The target is the putative flagellin synthesis repressor FlbT: MTGLVLKLAPKERVLINGAVIENGDRRSRLAIMTPNAHILRLRDAIHPEEVNTPVRRVCYIAQLVLSGDADSSEARMQLLRGIEQLSQVLTDHDSRAHLTQATAAVLEDQHYQALKSLRALLPREERLLAAGSA

The starting binder is a nanobody: EVQLVESGGGVVQPGGSLRLSCAASGFKIIFSDMYWYRQAAGIERELIASITFGGSTNYVDSVKGRFTISRDNSENTMYLQMNSLRAEDTGLYYCAADDFESLLDRGRPGYWGQGTLVTVSS

Predicted structure:
């Protein structure tokens, strides 16, 4: 019975199962009772021109499922392969935990949770790319 | 097995139009960067247009404003609309896709079509 709890900021927009919903003037808390609902916070959406790093590419695949632009069954292999490739270069304990969580989420069709776990890798990727480009 | 099959080439007069198609199988184009290349006689194959899997497009200066790359993800097909064709547009046109087996190697096509011939003749 416990569903996903979605906490929305004032005026925040979210896509839920194809519907664009805008919160009112106050914080709100929504329990999403439908399992595996396709939820995309628009503040988290990756712009096509920003899909230029390995982590962002894998995030964008999950985003395409959540936006309804790709079928979850078609994206499954791409997500799992992308996560496996990321695990070969992001080997620290915290990154491995996020990748394990993302894998479990993909296997259960929980693409919102998969995207959340993958997005947790973005700060570390940014640091690694900055250090490599020095 | 990944396959890319181009079609739509032919003979056209200067100022004319053609629409090239690239039908993909073995992968979904929504997950790949896709490219159009052309090769004129005696010249190295050149990139002329690209579309990232996020949908961003790029063109070389010689085709900007005349050519439009697009895709239909439901038909798994990429297109090149070519308008205001010139004699120098004559050549063999290839579609290409990134090797999806390597997430880290972007912009270096791993899969190629066999090409479709475009002849602009007055």
């Amino acid at each position: 019975m416990t569903g996903l709890v979605l906490k929305l900021a004032p005026k925040e927009r979210v896509l839920i199962n194809g519907a664009v919903i805008e919160n009112g003037d106050r914080r709100s808390r929504l329990a999403i009772m439908t399992p595996n609902a396709h939820i995309l916070r628009l503040r988290d959406a990756i712009h096509p021109e920003e899909v230029n790093t390995p982590v962002r590419r894998v995030c964008y695949i999950a985003q395409l499922v959540l936006s309804g632009d790709a079928d979850s069954s078609e994206a499954r292999m791409q997500l799992l392969r992308g996560i496996e490739q990321l695990s070969q270069v992001l080997t620290d304990h915290d990154s491995r935990a996020h990748l394990t969580q993302a894998t479990a989420a993909v296997l259960e069709d929980q693409h919102y949770q998969a995207l959340k776990s993958l997005r947790a890798l973005l700060p570390r990727e940014e640091r690694l790319l900055a250090a490599g480009s020095a | 097995e990944v396959q890319l099959v181009e079609s739509g080439g032919g003979v056209v007069q200067p100022g004319g139009s053609l629409r090239l198609s690239c039908a993909a199988s073995g992968f979904k184009i929504i997950f790949s960067d896709m490219y159009w290349y052309r090769q004129a006689a005696g010249i190295e194959r050149e990139l002329i247009a690209s579309i990232t899997f996020g949908g961003s497009t790029n063109y070389v200066d010689s085709v900007k404003g005349r050519f439009t790359i697009s895709r239909d993800n439901s038909e798994n097909t990429m297109y090149l609309q070519m308008n205001s064709l010139r004699a120098e547009d004559t050549g063999l046109y290839y579609c290409a896709a990134d090797d999806f087996e390597s997430l880290l190697d972007r912009g270096r096509p791993g899969y190629w079509g066999q090409g479709t011939l475009v002849t602009v003749s007055s």

The site is mostly helical. It combines nonpolar target residues such as Ile61 and Leu64 with charged Arg57, Glu74 and Arg81 and polar Gln78 and Gln85. Numbering runs sequentially along each chain and follows no antibody scheme. All structures and binding outcomes here are computed, and would need experiments to confirm them.

## Step 1: I30F

Problem: What is the predicted net effect of I30F on binding?

Solution: A net loss. In the binder's CDR1, Ile30 rests against target Leu64 and Asp69. The phenylalanine variant has no reliable modelled pose, perhaps because the ring is too bulky here.

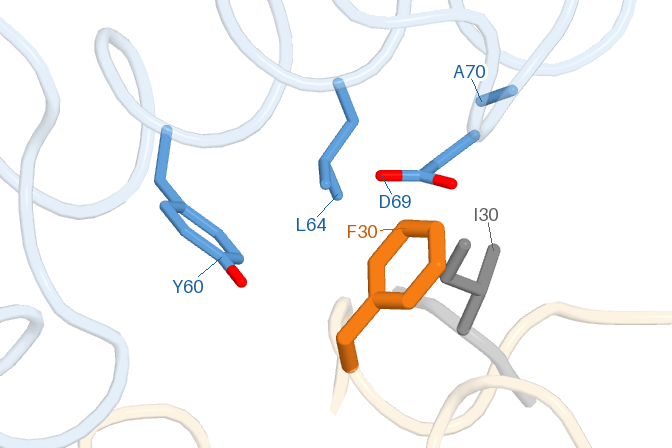
I30F, with the old side chain in gray, the new in orange, and target Tyr60, Leu64, Asp69 and Ala70 in blue. Here and below, any dashes link polar atoms that lie close in one sampled model; only those that persist from model to model count as bonds in the text.

## Step 2: I30L

Problem: Could I30L boost affinity?

Solution: No, it is predicted to reduce binding. Leucine matches isoleucine in size, yet the binder cannot be placed with confidence. The fit against target Leu64 and Asp69 may depend on where the side chain branches.

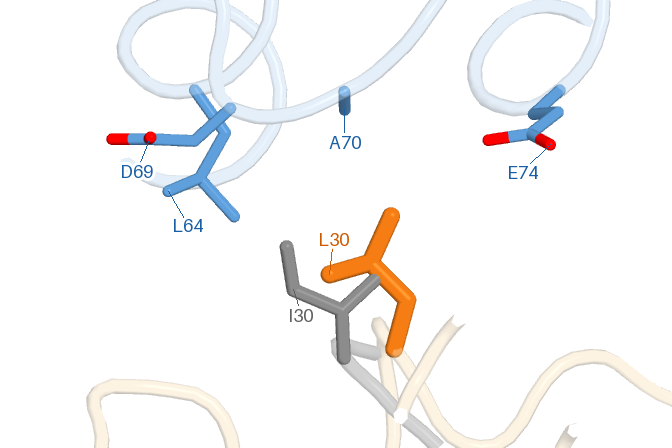
I30L beside target Leu64, Asp69, Ala70 and Glu74.

## Step 3: K28L

Problem: Is K28L expected to be affinity-enhancing, affinity-reducing or neutral?

Solution: Affinity-reducing. Lys28 in CDR1 forms a salt bridge with target Glu74, which leucine cannot do. That loss may contribute, but the variant's pose is too uncertain to tell.

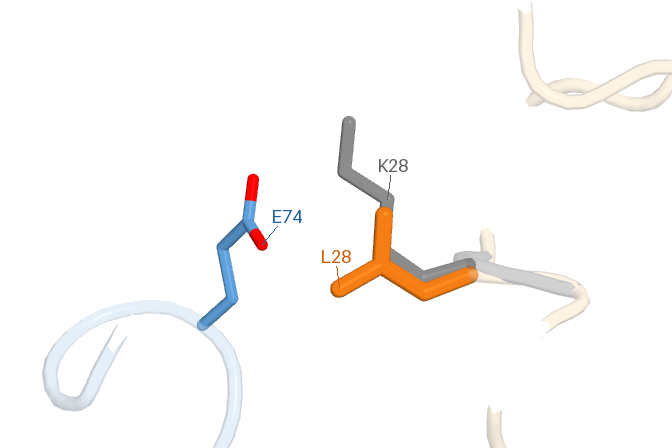
K28L, laid onto the earlier design's pose, near target Glu74.

## Step 4: S56V

Problem: Would choosing S56V give a better binder than the running best?

Solution: Yes, it is predicted to be far better. Ser56 in CDR2 only grazes target Pro48 and Glu49, whereas valine settles against both. Its methyl groups probably suit the proline ring and the nonpolar part of the glutamate. S56V is carried forward.

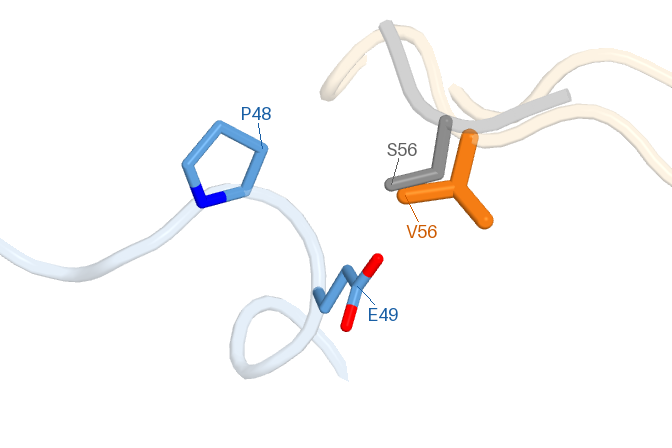
S56V beside target Pro48 and Glu49.

## Step 5: E101R

Problem: What is the verdict on E101R?

Solution: Unfavourable, with much weaker predicted binding. Glu101 in CDR3 makes a salt bridge with target Arg81, and arginine puts like charges together instead. The backbone hydrogen bond to target Gln85 survives, and binder Arg106 gains one to the backbone of target Asn52, but the charge reversal apparently dominates.

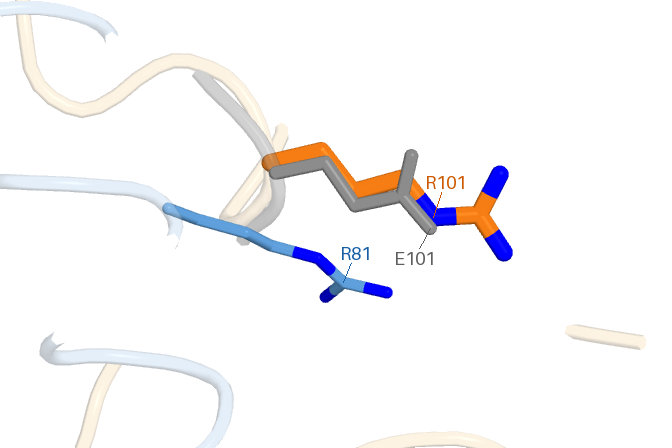
E101R beside target Arg81.

## Step 6: I30V

Problem: What is the net effect of introducing I30V into the running best?

Solution: A large loss in predicted binding. Binder Ile30 leans on target Leu64, and with valine no dependable pose emerges. Valine keeps the branching but is a carbon shorter, suggesting that reach matters along with shape.

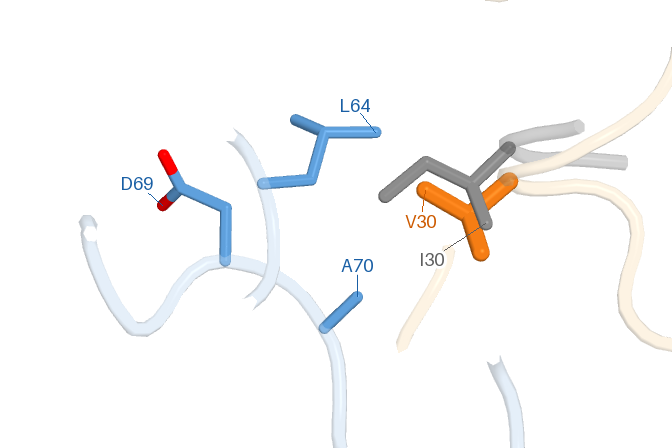
I30V near target Leu64, Asp69 and Ala70.

## Step 7: F53L

Problem: Could F53L strengthen the binder's hold on the target?

Solution: Yes, predicted binding improves. At this CDR2 position, leucine keeps phenylalanine's contacts with target Val51, Arg57 and Tyr60 but gives up Ile61. Elsewhere, binder Asp98 gains a salt bridge with target Arg57, while binder Leu103 and Leu104 reach target Leu86 and Val89, respectively. The smaller side chain may let the binder seat more comfortably. F53L joins S56V in the running best.

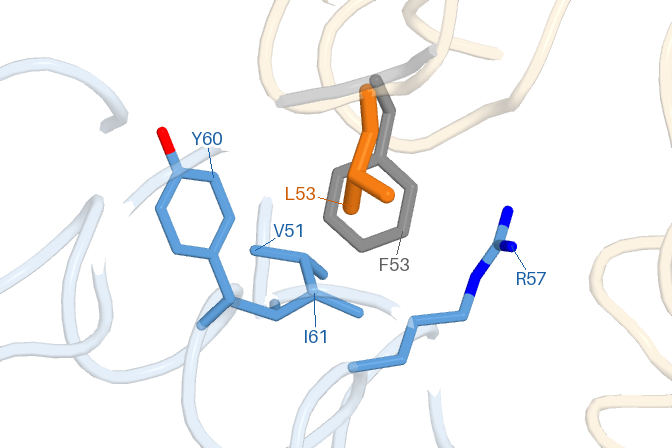
F53L among target Val51, Arg57, Tyr60 and Ile61.

## Step 8: K28Y

Problem: Does K28Y classify as affinity-enhancing, affinity-reducing or neutral?

Solution: It is predicted to be about neutral. In the running best, Lys28 touches target Glu74 without a salt bridge, and tyrosine keeps that contact, which may suffice. Binder Asp98 loses its salt bridge, and binder Glu101 and Leu104 lose packing against target Arg81 and Val89, at little apparent cost. Lys28 stays.

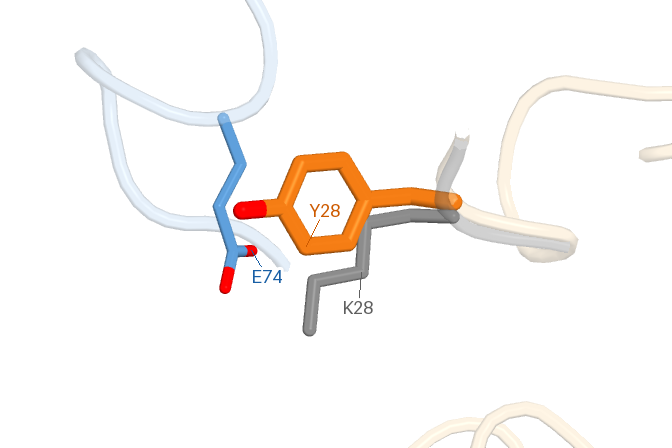
K28Y beside target Glu74.

## Step 9: F31P

Problem: Would ordering F31P yield a better binder?

Solution: No, it is expected to be far worse. Phe31 in CDR1 nestles among target Ile61, Leu64, Ala70, Glu74, Ala75 and Gln78. Proline leaves no trustworthy pose, probably because it cannot fill that space, and it may also distort the loop.

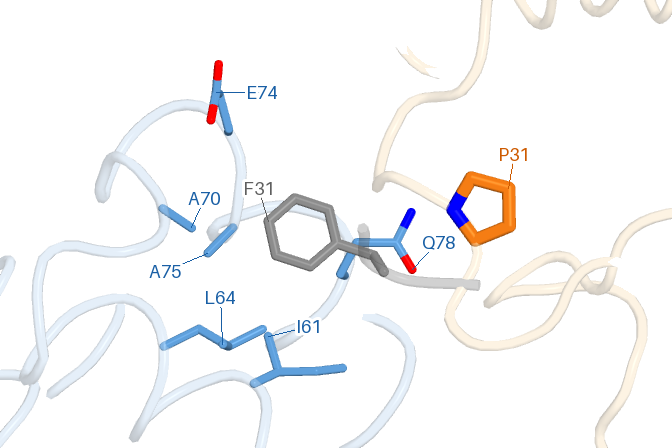
F31P, laid onto the earlier design's pose, among target Ile61, Leu64, Ala70, Glu74, Ala75 and Gln78.

## Step 10: G54I

Problem: What is the verdict on G54I?

Solution: Unfavourable: computed binding falls sharply. Gly54 in CDR2 lightly brushes target Pro48 and Tyr60. With isoleucine the binder's placement becomes uncertain, suggesting little room for a side chain.

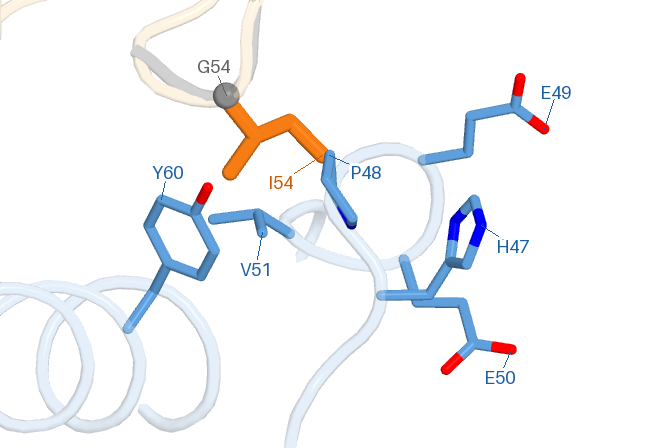
G54I, laid onto the earlier design's pose, near target Pro48, Glu49, Val51 and Tyr60.

## Step 11: S102A

Problem: What net effect does S102A have on binding?

Solution: Essentially none is predicted. Ser102 in CDR3 only skims target Gln85, and alanine makes no consistent contact, so the hydroxyl seems to contribute little. The running best keeps serine.

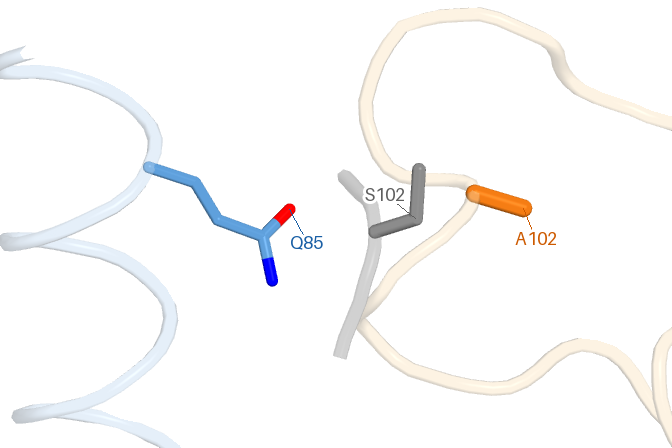
S102A near target Gln85.

## Step 12: G54F

Problem: Could G54F boost affinity?

Solution: No, modelled binding is far weaker. Replacing glycine's slight contact with target Pro48 and Tyr60 by an aromatic ring yields no convincing pose. Crowding is again a plausible cause.

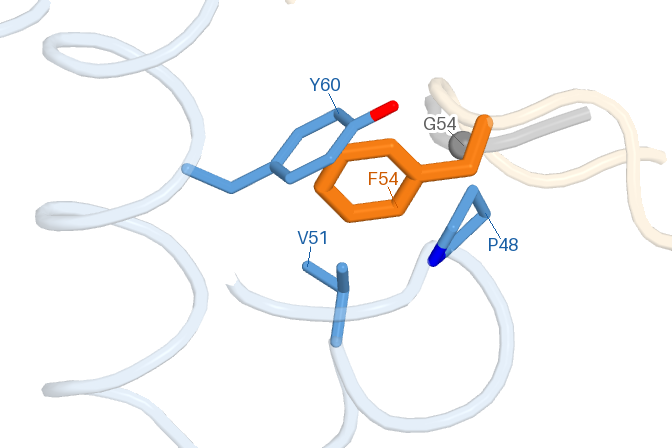
G54F, laid onto the earlier design's pose, near target Pro48, Val51 and Tyr60.

## Step 13: K28D

Problem: Should K28D be classed as affinity-enhancing, affinity-reducing or neutral?

Solution: Strongly affinity-reducing, by prediction. Where lysine lies against target Glu74, aspartate brings a negative charge that likely repels it. Binder Phe31 also loses target Leu64, binder Leu103 loses target Leu86, and binder Asp98 no longer pairs with target Arg57.

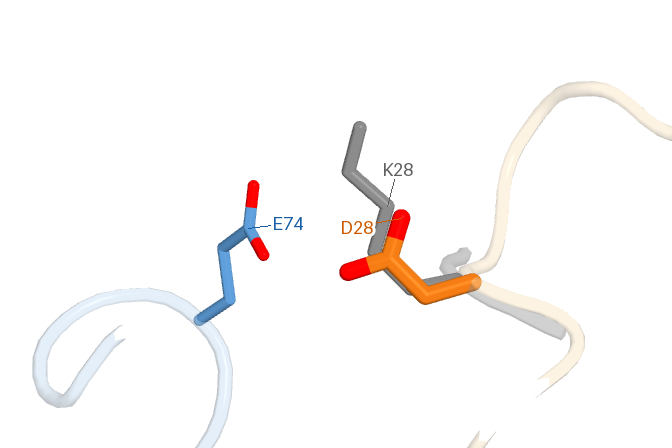
K28D beside target Glu74.

## Step 14: G54D

Problem: Would choosing G54D improve on the running best?

Solution: No, it gives a much worse predicted binder. Glycine sits just within reach of target Pro48 and Tyr60, and the aspartate variant cannot be reliably positioned. Since charged and nonpolar substitutions both fare badly, glycine's small size or backbone freedom is probably what counts.

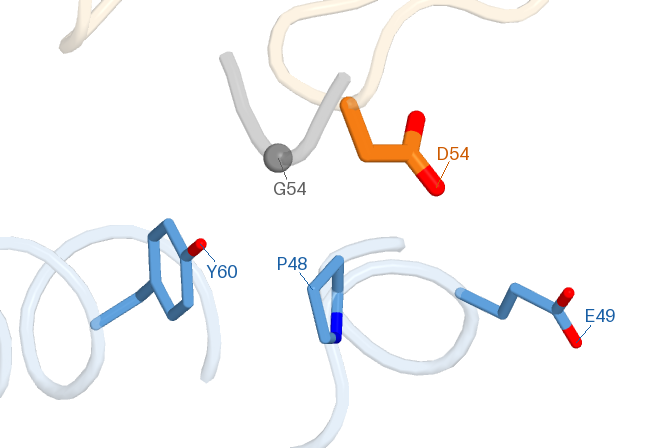
G54D near target Pro48, Glu49 and Tyr60.

## Step 15: F100P

Problem: What is the verdict on F100P?

Solution: Favourable: predicted binding improves. Phe100 in CDR3 lies against target Gln78, which proline scarcely reaches, and the contacts gained in step 7 disappear. These changes do not explain the improvement, though proline might stiffen the loop in a useful shape. F100P is carried forward.

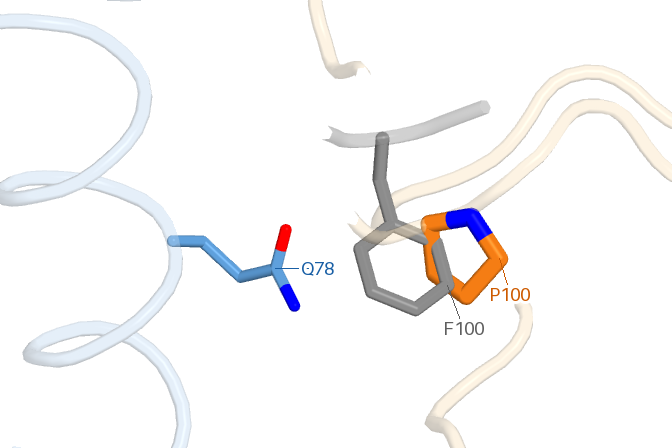
F100P beside target Gln78.

## What FlbT wants from a binder

The overall best design carries F53L, S56V and F100P: EVQLVESGGGVVQPGGSLRLSCAASGFKIIFSDMYWYRQAAGIERELIASITLGGVTNYVDSVKGRFTISRDNSENTMYLQMNSLRAEDTGLYYCAADDPESLLDRGRPGYWGQGTLVTVSS

It is predicted to bind far better than the start, and its interface is modelled with moderate confidence.

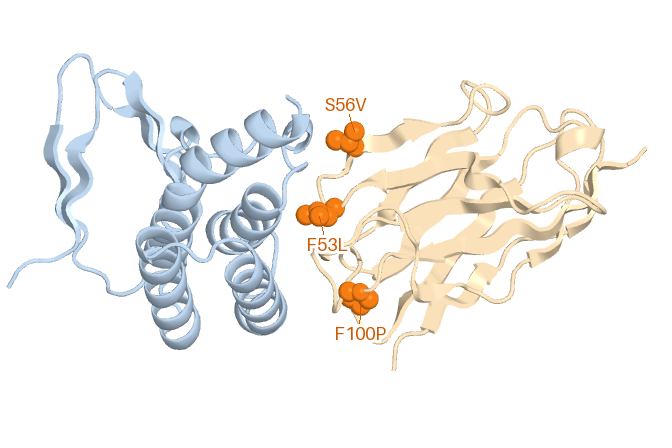
The final complex, with the target in pale blue, the binder in pale orange, and the F53L, S56V and F100P side chains as orange spheres.

In CDR1, the predictions favour isoleucine at 30 and phenylalanine at 31, both meeting the patch around target Leu64. In the final model, binder Lys28 and Asp33 form salt bridges with target Glu74 and Arg57, although tyrosine is tolerated at 28 and position 33 is untested.

In CDR2, they favour modest nonpolar side chains, leucine at 53 against target Val51, Arg57 and Tyr60 and valine at 56 against target Pro48 and Glu49, with glycine kept at 54.

In CDR3, they favour proline over phenylalanine at 100 and glutamate at 101, facing target Arg81. Binder Leu103 and Leu104, neither of them varied, add packing and backbone hydrogen bonds.

The predictions argue against like charges beside target Glu74 or Arg81, leucine at binder position 28, resizing or reshaping Ile30, proline at 31, and adding bulk at 54.